# Editing a minibinder against a uracil-DNA glycosylase-like protein

The target was a uracil-DNA glycosylase-like domain-containing protein from Bacteroidota.

Target sequence: MRKIAFDPIVNKDCKVLILGTMPSEESLRKQERYGHKSNQFWRIIFTLFGEELPDSYKEKSDFLIKKNIAIWDVLESCEGKGSLDSSIKNEKPNNFKKFFKEYPQIEHIFFTSKKAEEFYKKYVGFDTKKKFITLPSPSSANARMTLDQKIEQWKILAEIVNSY

Starting binder sequence: MFKSDEELAAMTDPELIELLYYAFAAANDAAGSPDERAAVYAFISSVIRELARQRRERERRDRQ

The two are predicted to dock like this:
């Protein structure tokens, strides 16, 4: 079964880009990024900026744009079972050359998993003009780090965003 | 690459940012043990804390 990722959430004011590998099946079913109940992404994001986590996805996604944070995924489509990155087959990357031509102001890229970084390196390659950081996965499957430890590592995102 | 808190305090904001890019890359490219990755993440935390401390201090001075 072939999965199709979301379109980017982005505008001309965005300074950084957050990239996952591919939305989970639950996220695709809900049409909400990081929509799996066990994923800590939104809690981490709102904690970084000292805000209460809202209930609605629209408020969550609007908050990223308010903070000049774009969000997308490395893969446009793939095949695979469930939400496991290791099951991904026949992957097709998004067209980042076209994306960065339209949004040349974005120079800081944050991967939310090692697999996202690996696919980006494989299909796109690291541009010397951009800066890349792979953050520890926000999934609760990343059990070697507590939520507080993840937040500590993710603070670099807020520091870079606030430096604009 | 590992630096003491005192050494970090002597670094500028851009130097701390550049150090973080290298440290995150090292954490993610390491074939080392879980203990080595944990040590690199602990160091990353130290660098982020110093960066935040310096920025809070600049904000305090700017409000005078």
């Amino acid at each position: 079964m072939r999965k199709i990722a979301f379109d980017p959430i982005v505008n001309k004011d965005c300074k950084v880009l957050i990239l996952g590998t591919m939305p989970s099946e639950e996220s695709l079913r809900k049409q909400e990024r990081y929509g799996h109940k066990s994923n800590q992404f939104w809690r981490i994001i709102f904690t970084l900026f000292g805000e209460e986590l809202p209930d609605s996805y629209k408020e969550k996604s609007d908050f990223l744009i308010k903070k000049n944070i774009a969000i997308w995924d490395v893969l446009e489509s793939c095949e695979g079972k469930g939400s496991l990155d290791s099951s991904i087959k026949n992957e097709k990357p998004n067209n980042f050359k076209k994306f960065f031509k339209e949004y040349p102001q974005i120079e800081h890229i944050f991967f939310t998993s090692k697999k996202a970084e690996e696919f980006y390196k494989k299909y796109v390659g690291f541009d010397t003009k951009k800066k890349f950081i792979t953050l520890p996965s926000p999934s609760s499957a990343n059990a070697r780090m507590t939520l507080d430890q993840k937040i500590e590592q993710w603070k670099i995102l807020a520091e870079i965003v606030n430096s604009y | 690459m590992f630096k003491s808190d005192e050494e970090l305090a002597a670094m500028t904001d851009p130097e701390l940012i550049e150090l973080l890019y290298y440290a995150f890359a090292a954490a993610n490219d390491a074939a080392g043990s879980p203990d080595e990755r944990a040590a690199v993440y602990a160091f990353i935390s130290s660098v982020i804390r110093e960066l935040a401390r310096q920025r809070r201090e600049r904000e305090r001075r700017d409000r005078q």

All structures and binding outcomes here are computer predictions, not measurements.

## D29→T and Y41→T

Computationally, the binder carrying D29→T and Y41→T bound more favorably than the starting design, and it became the current lead. Binder loop position 29 only grazed target K114, before and after. In helix 3, Y41 had rested against target Q153 and made a backbone hydrogen bond with it, whereas T41 hardly reached it. Binder S45 also lost its hydrogen bond to Q153, so the contacts did not explain the gain.

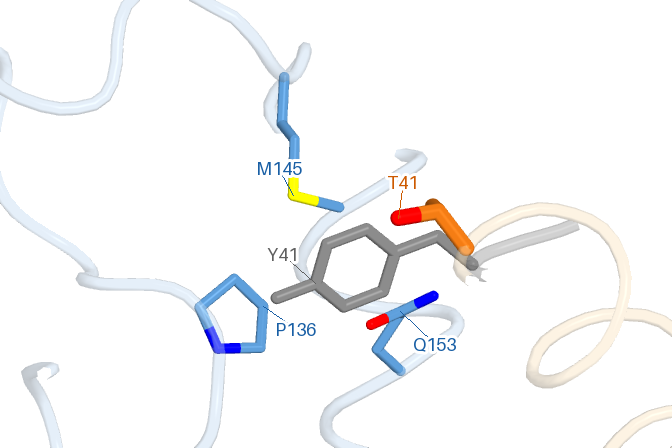
Y41→T, with the old side chain in gray, the new one in orange, and target P136, M145 and Q153 in blue. Throughout, dashed lines are the polar contacts of just the one model drawn; only those that persist from model to model count as bonds in the text.

## Y21→E and T41→Y

The short version for Y21→E with T41→Y: likely no change in binding, so the current lead stayed. In binder helix 2, Y21 had hydrogen-bonded to target H108 and lain against K131, I133 and I160. Glutamate traded all that for a salt bridge with K131, while binder Y41 met target I133 and bonded to the backbone of T134. The binder sat differently on the target, so the tie did not make the two residues interchangeable at position 21.

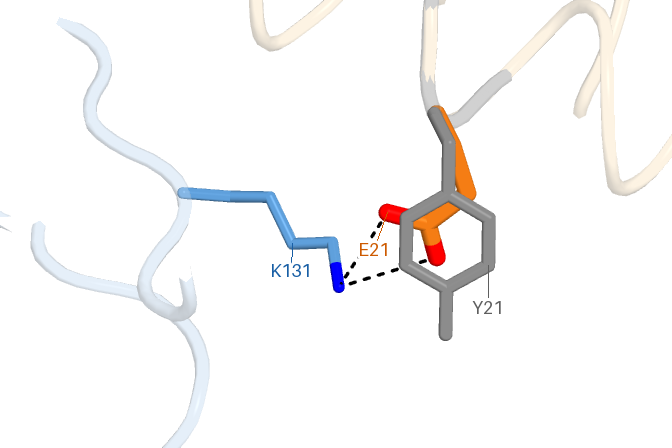
Y21→E beside target K131, with the old binder laid onto the new pose.

## T41→I

The predicted binding outcome for T41→I, relative to the current lead, was a loss, and the edit was dropped. Binder T41 had only brushed target Q153, yet with isoleucine the binder could not be placed reliably. That left no new contacts to explain the result.

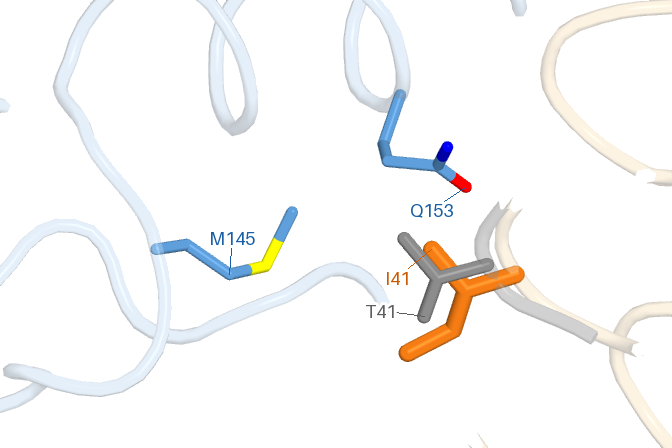
T41→I near target M145 and Q153.

## T41→Y

Against the target, the T41→Y mutant was predicted to perform on par with the current lead, which kept T41. Tyrosine recovered its packing and backbone hydrogen bond with target Q153, and binder S45 bonded to Q153 again, all for no net benefit. Since this mutant differed from the start only by D29→T, the earlier gain may have come from that loop edit.

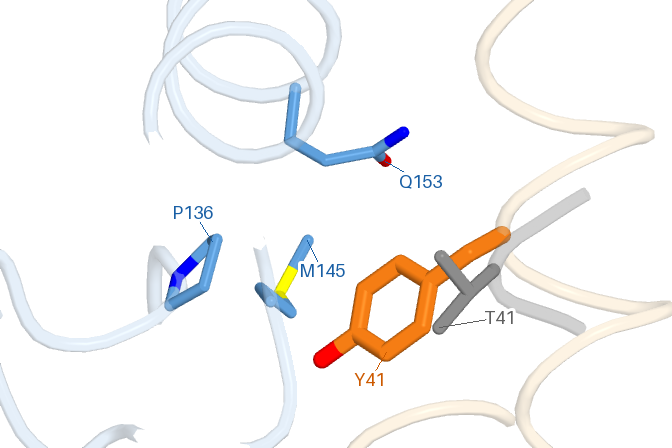
T41→Y with target P136, M145 and Q153.

## I48→N

In the computation, the binder carrying I48→N bound more favorably than the current lead and replaced it. In helix 3, I48 had leaned on target Q153 and K155. Asparagine kept the K155 contact and hydrogen-bonded to both the backbone and side chain of target E152, although binder R55 lost its packing against target E159. A small amide plausibly suited this polar stretch of target helix, at least in this design.

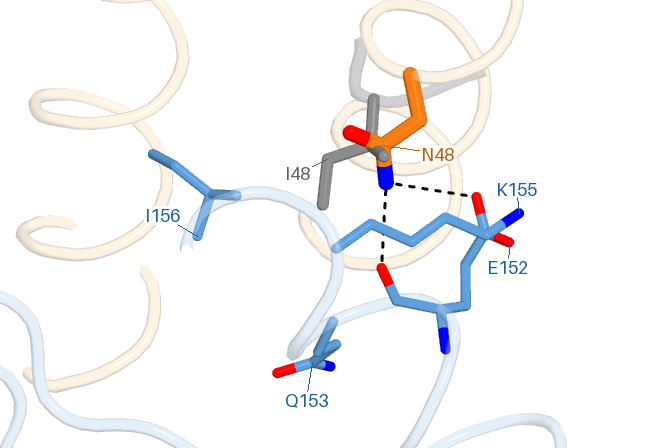
I48→N among target E152, Q153, K155 and I156.

## Y21→W, F24→P and T41→L

The short version for Y21→W, F24→P and T41→L: likely far worse binding, and none was kept. No dependable pose emerged. In the current lead, binder F24 nestled against target I133, L135, Q153 and I156, while binder Y21 and T41 hydrogen-bonded to target H108 and Q153, respectively. Proline removed the aromatic ring and could have disrupted helix 2, but the three edits could not be judged separately.

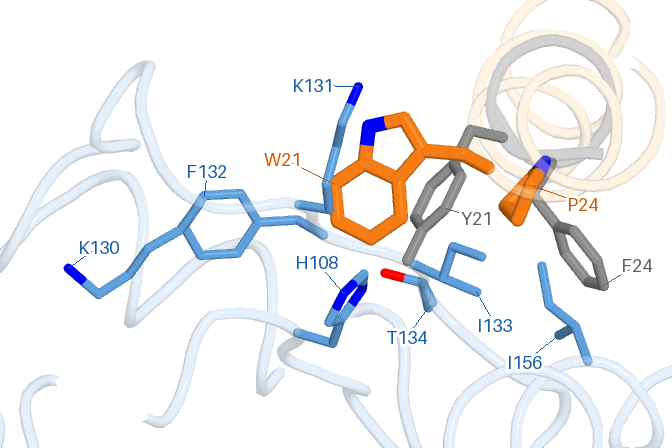
Y21→W and F24→P laid onto the earlier design's pose, near target H108, K131, I133 and I156.

## Y21→W

For Y21→W alone, the modelled outcome was a loss, leaving the current lead in place. Tryptophan touched target K131, F132 and I133 but gave up tyrosine's hydrogen bond to H108 and its contact with I160. Binder N28 also lost its bond to the backbone of target T134. The larger ring may have nudged helix 2 out of position, and relief of a like-charge pairing between binder R37 and target R144 did not compensate.

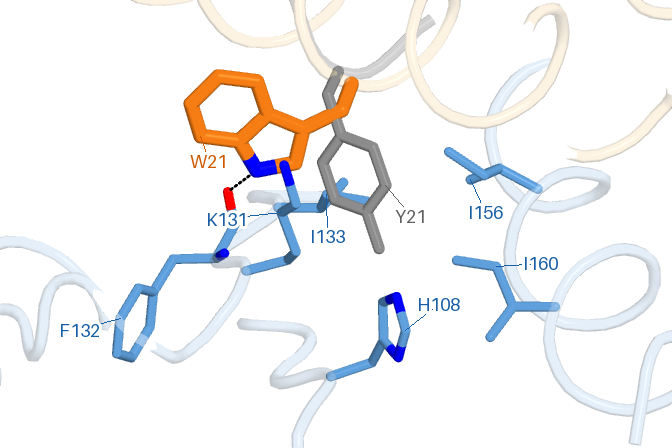
Y21→W among target H108, K131, F132, I133 and I160.

## L20→A, A30→D and T41→Y

The mutant with L20→A, A30→D and T41→Y was predicted to outperform the current lead, and all three edits were carried forward. In helix 2, the smaller A20 still reached target I156. In the loop, D30 grazed target K114, where alanine had had no steady partner.

Binder Y41 replaced threonine's hydrogen bond to target Q153 with a backbone one, and lay against both Q153 and M145. Nearby, binder I44 and S45 engaged Q153, and binder N48 reached target I156, while S45's packing and N48's side-chain-directed bond with target E152 disappeared. Helix 3 may have settled more comfortably, but no single edit could claim the gain.

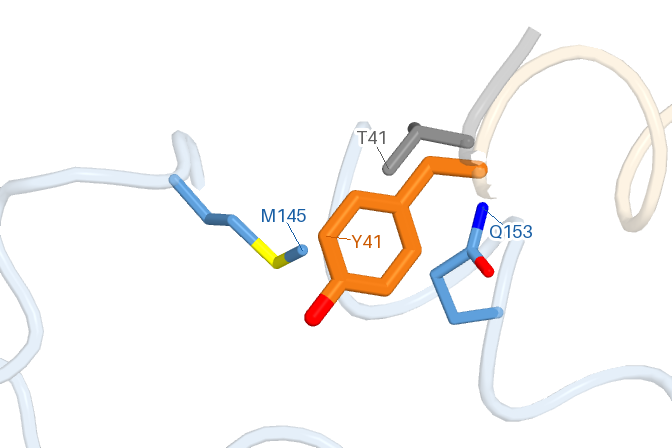
T41→Y beside target M145 and Q153.

## D13→T

Computationally, the D13→T mutant bound better than the current lead and took its place. In binder helix 2, D13 had made no lasting contact, and T13 only skimmed target S163. Removing a negative charge might have helped, but so faint a contact explained little.

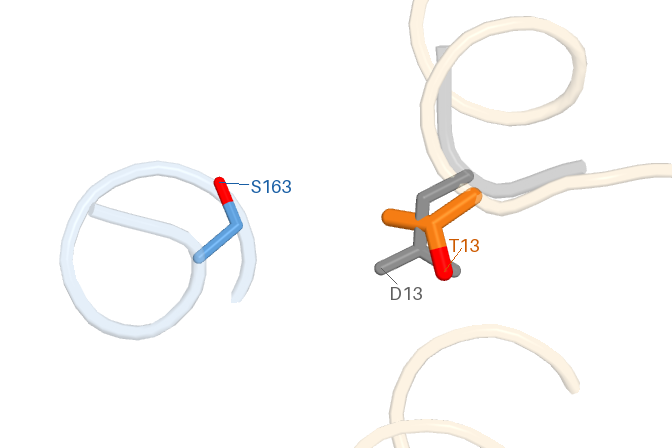
D13→T near target S163.

## E18→Q and N48→E

In short, E18→Q with N48→E likely made binding far worse, and both were discarded. In binder helix 2, the E18 salt bridge with target K131 became a neutral hydrogen bond. Binder E48 still touched target K155 and I156 and bonded to the I156 backbone, but it brought a negative charge close to target E152. Although binder S45 gained contacts with E152, binder Y41 lost its backbone bond to target Q153 and I44 lost its packing there. Either charge change could have hurt.

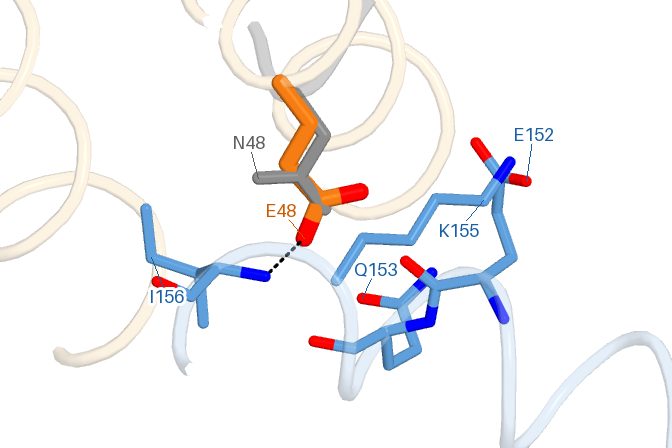
N48→E among target E152, Q153, K155 and I156.

## A20→K and Y41→M

The expected binding outcome for A20→K with Y41→M was a large loss, so the current lead stood. Binder A20 had sat against target I156, and binder Y41 against target M145 and Q153. The mutant had no trustworthy pose. A long, charged lysine may have fitted poorly beside hydrophobic I156, though methionine could also have contributed.

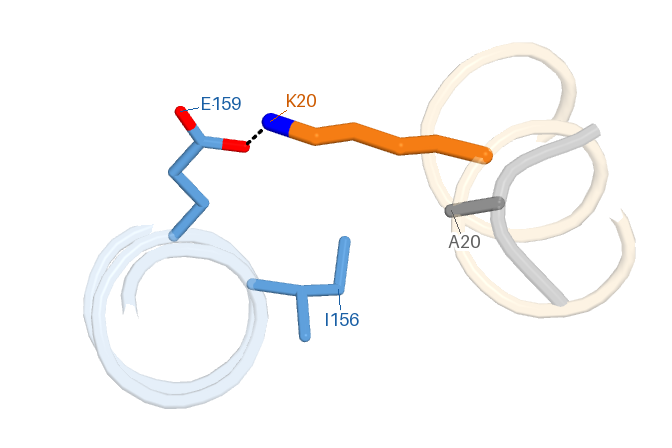
A20→K near target I156 and E159.

## N48→L

Against the target, the N48→L mutant was predicted to perform far worse than the current lead and was set aside. Leucine contacted target Q153, K155 and I156 but could not supply asparagine's hydrogen bond to the E152 backbone. Binder Y41 also lost its backbone bond with Q153, suggesting that leucine's shape disturbed the seating of helix 3.

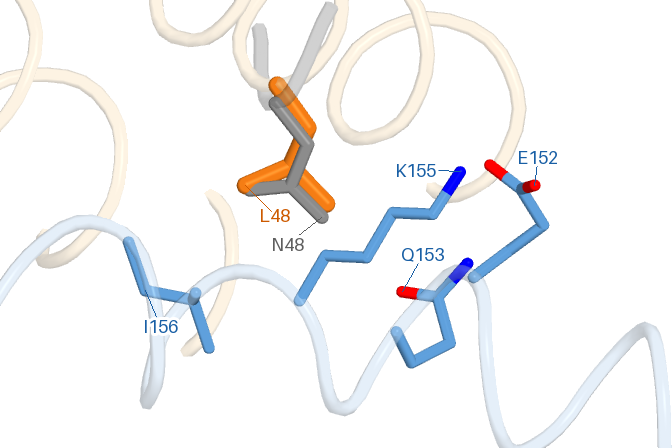
N48→L with target E152, Q153, K155 and I156.

## Y21→I and T29→D

As modelled, the binder carrying Y21→I and T29→D bound more favorably than the current lead and succeeded it. Binder I21 stayed against target K131 and I133, shedding tyrosine's contacts with H108, F132 and I160. Binder position 29 had no steady partner either way. The H108 hydrogen bond was evidently dispensable, and a compact hydrophobe may have suited I133, but neither edit was isolated here.

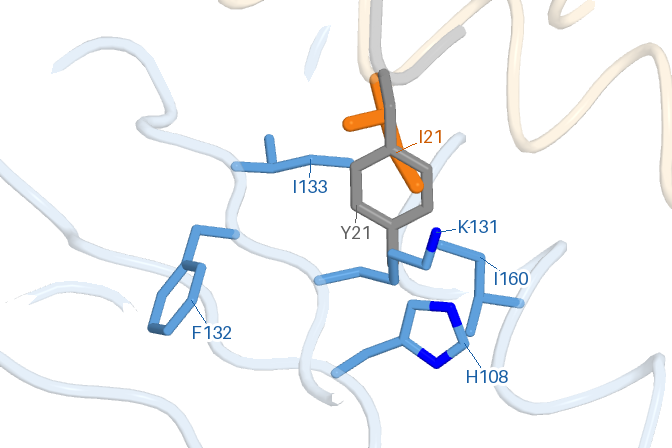
Y21→I among target H108, K131, F132, I133 and I160.

## N48→I

The short version for N48→I: likely no change in binding, so N48 stayed. Like leucine, isoleucine touched target Q153, K155 and I156 without bonding to E152. That missing bond alone therefore seemed unlikely to explain leucine's large loss. Side-chain shape may have mattered, as may the rest of the binder, since asparagine had beaten isoleucine in an earlier design.

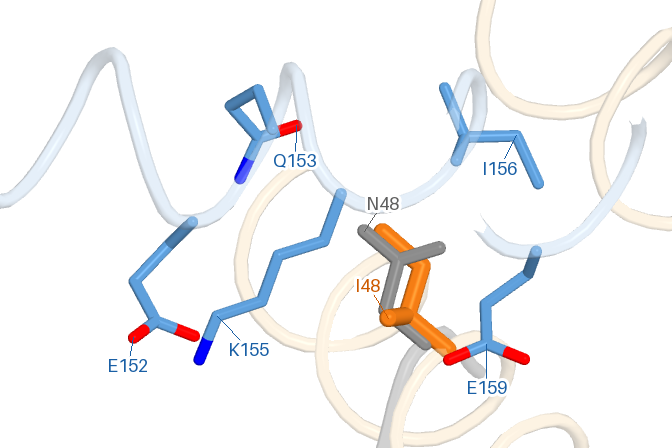
N48→I beside target E152, Q153, K155, I156 and E159.

## N28→Y and L51→F

Relative to the current lead, the computed outcome for N28→Y with L51→F was a large loss, and neither was retained. In binder helix 2, N28 had made a backbone hydrogen bond with target K114 and bonded to the backbone of T134. In helix 3, L51 had rested on target E159. Either aromatic ring could have crowded the interface, but the mutant's placement was too uncertain to tell.

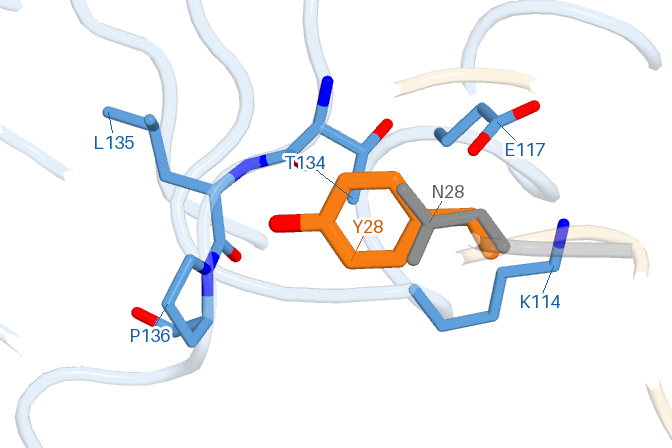
N28→Y laid onto the earlier design's pose, near target K114, E117, T134, L135 and P136.

## D30→L and I44→N

The mutant with D30→L and I44→N was predicted to perform worse than the current lead and was not adopted. Binder L30 removed a negative charge near target E118 but found no steady partner. In helix 3, N44 exchanged isoleucine's packing against target Q153 for a hydrogen bond, and binder N28 lost its backbone bond with target K114. Those losses may have outweighed the benefits, with either edit responsible.

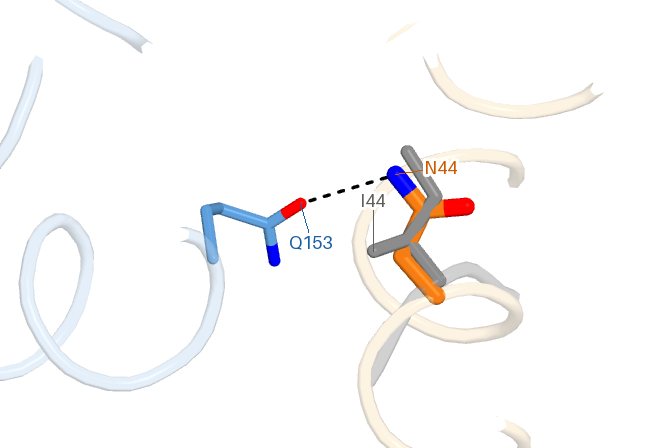
I44→N beside target Q153.

## The final design: D13→T, L20→A, Y21→I, A30→D and I48→N

The best design overall came from the Y21→I and T29→D mutant, with positions 29 and 41 back at their starting residues. Its interface was modelled with confidence, and its predicted binding was far better than the starting design's.

Final binder sequence: MFKSDEELAAMTTPELIELAIYAFAAANDDAGSPDERAAVYAFISSVNRELARQRRERERRDRQ

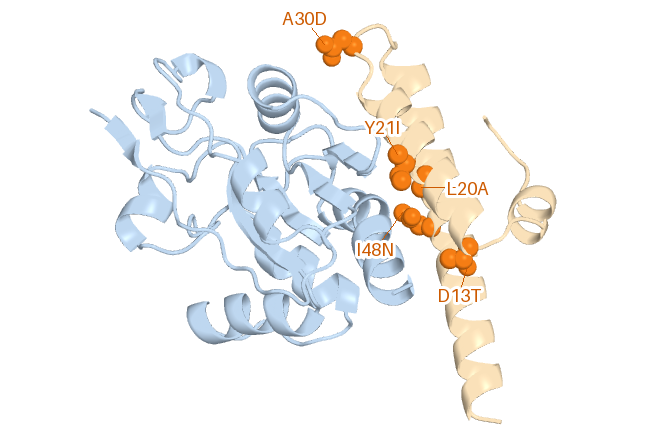
The final complex, with the target in pale blue, the binder in pale orange, and side chains that differ from the start as orange spheres.

## What this target wants from a binder

On binder helix 2, the predictions favored a hydrophobic center with polar anchors on either side. Aromatic F24 covered target I133, L135, Q153 and I156, supported by small A20 against I156, compact I21 against K131 and I133, and I17 against I160. Acidic binder E18 paired with target K131, and the small polar N28 held target K114 and T134. At peripheral binder position 13, threonine was preferred to aspartate.

On helix 3, the favored design surrounded target Q153 with Y41, hydrophobic I44 and hydrogen-bonding S45, although threonine had matched tyrosine at 41. Binder position 48 suited asparagine, with isoleucine its equal in the final setting. Binder L51 and positively charged R55 met target E159.

The predictions argued directly against tryptophan at binder position 21, isoleucine at 41 and leucine at 48. Proline at 24, lysine at 20, aromatics at 28 or 51, asparagine at 44, an acid at 48 and loss of the charge at 18 were also suspect, but were tried only alongside other edits. Extra contacts alone were a poor guide to predicted binding.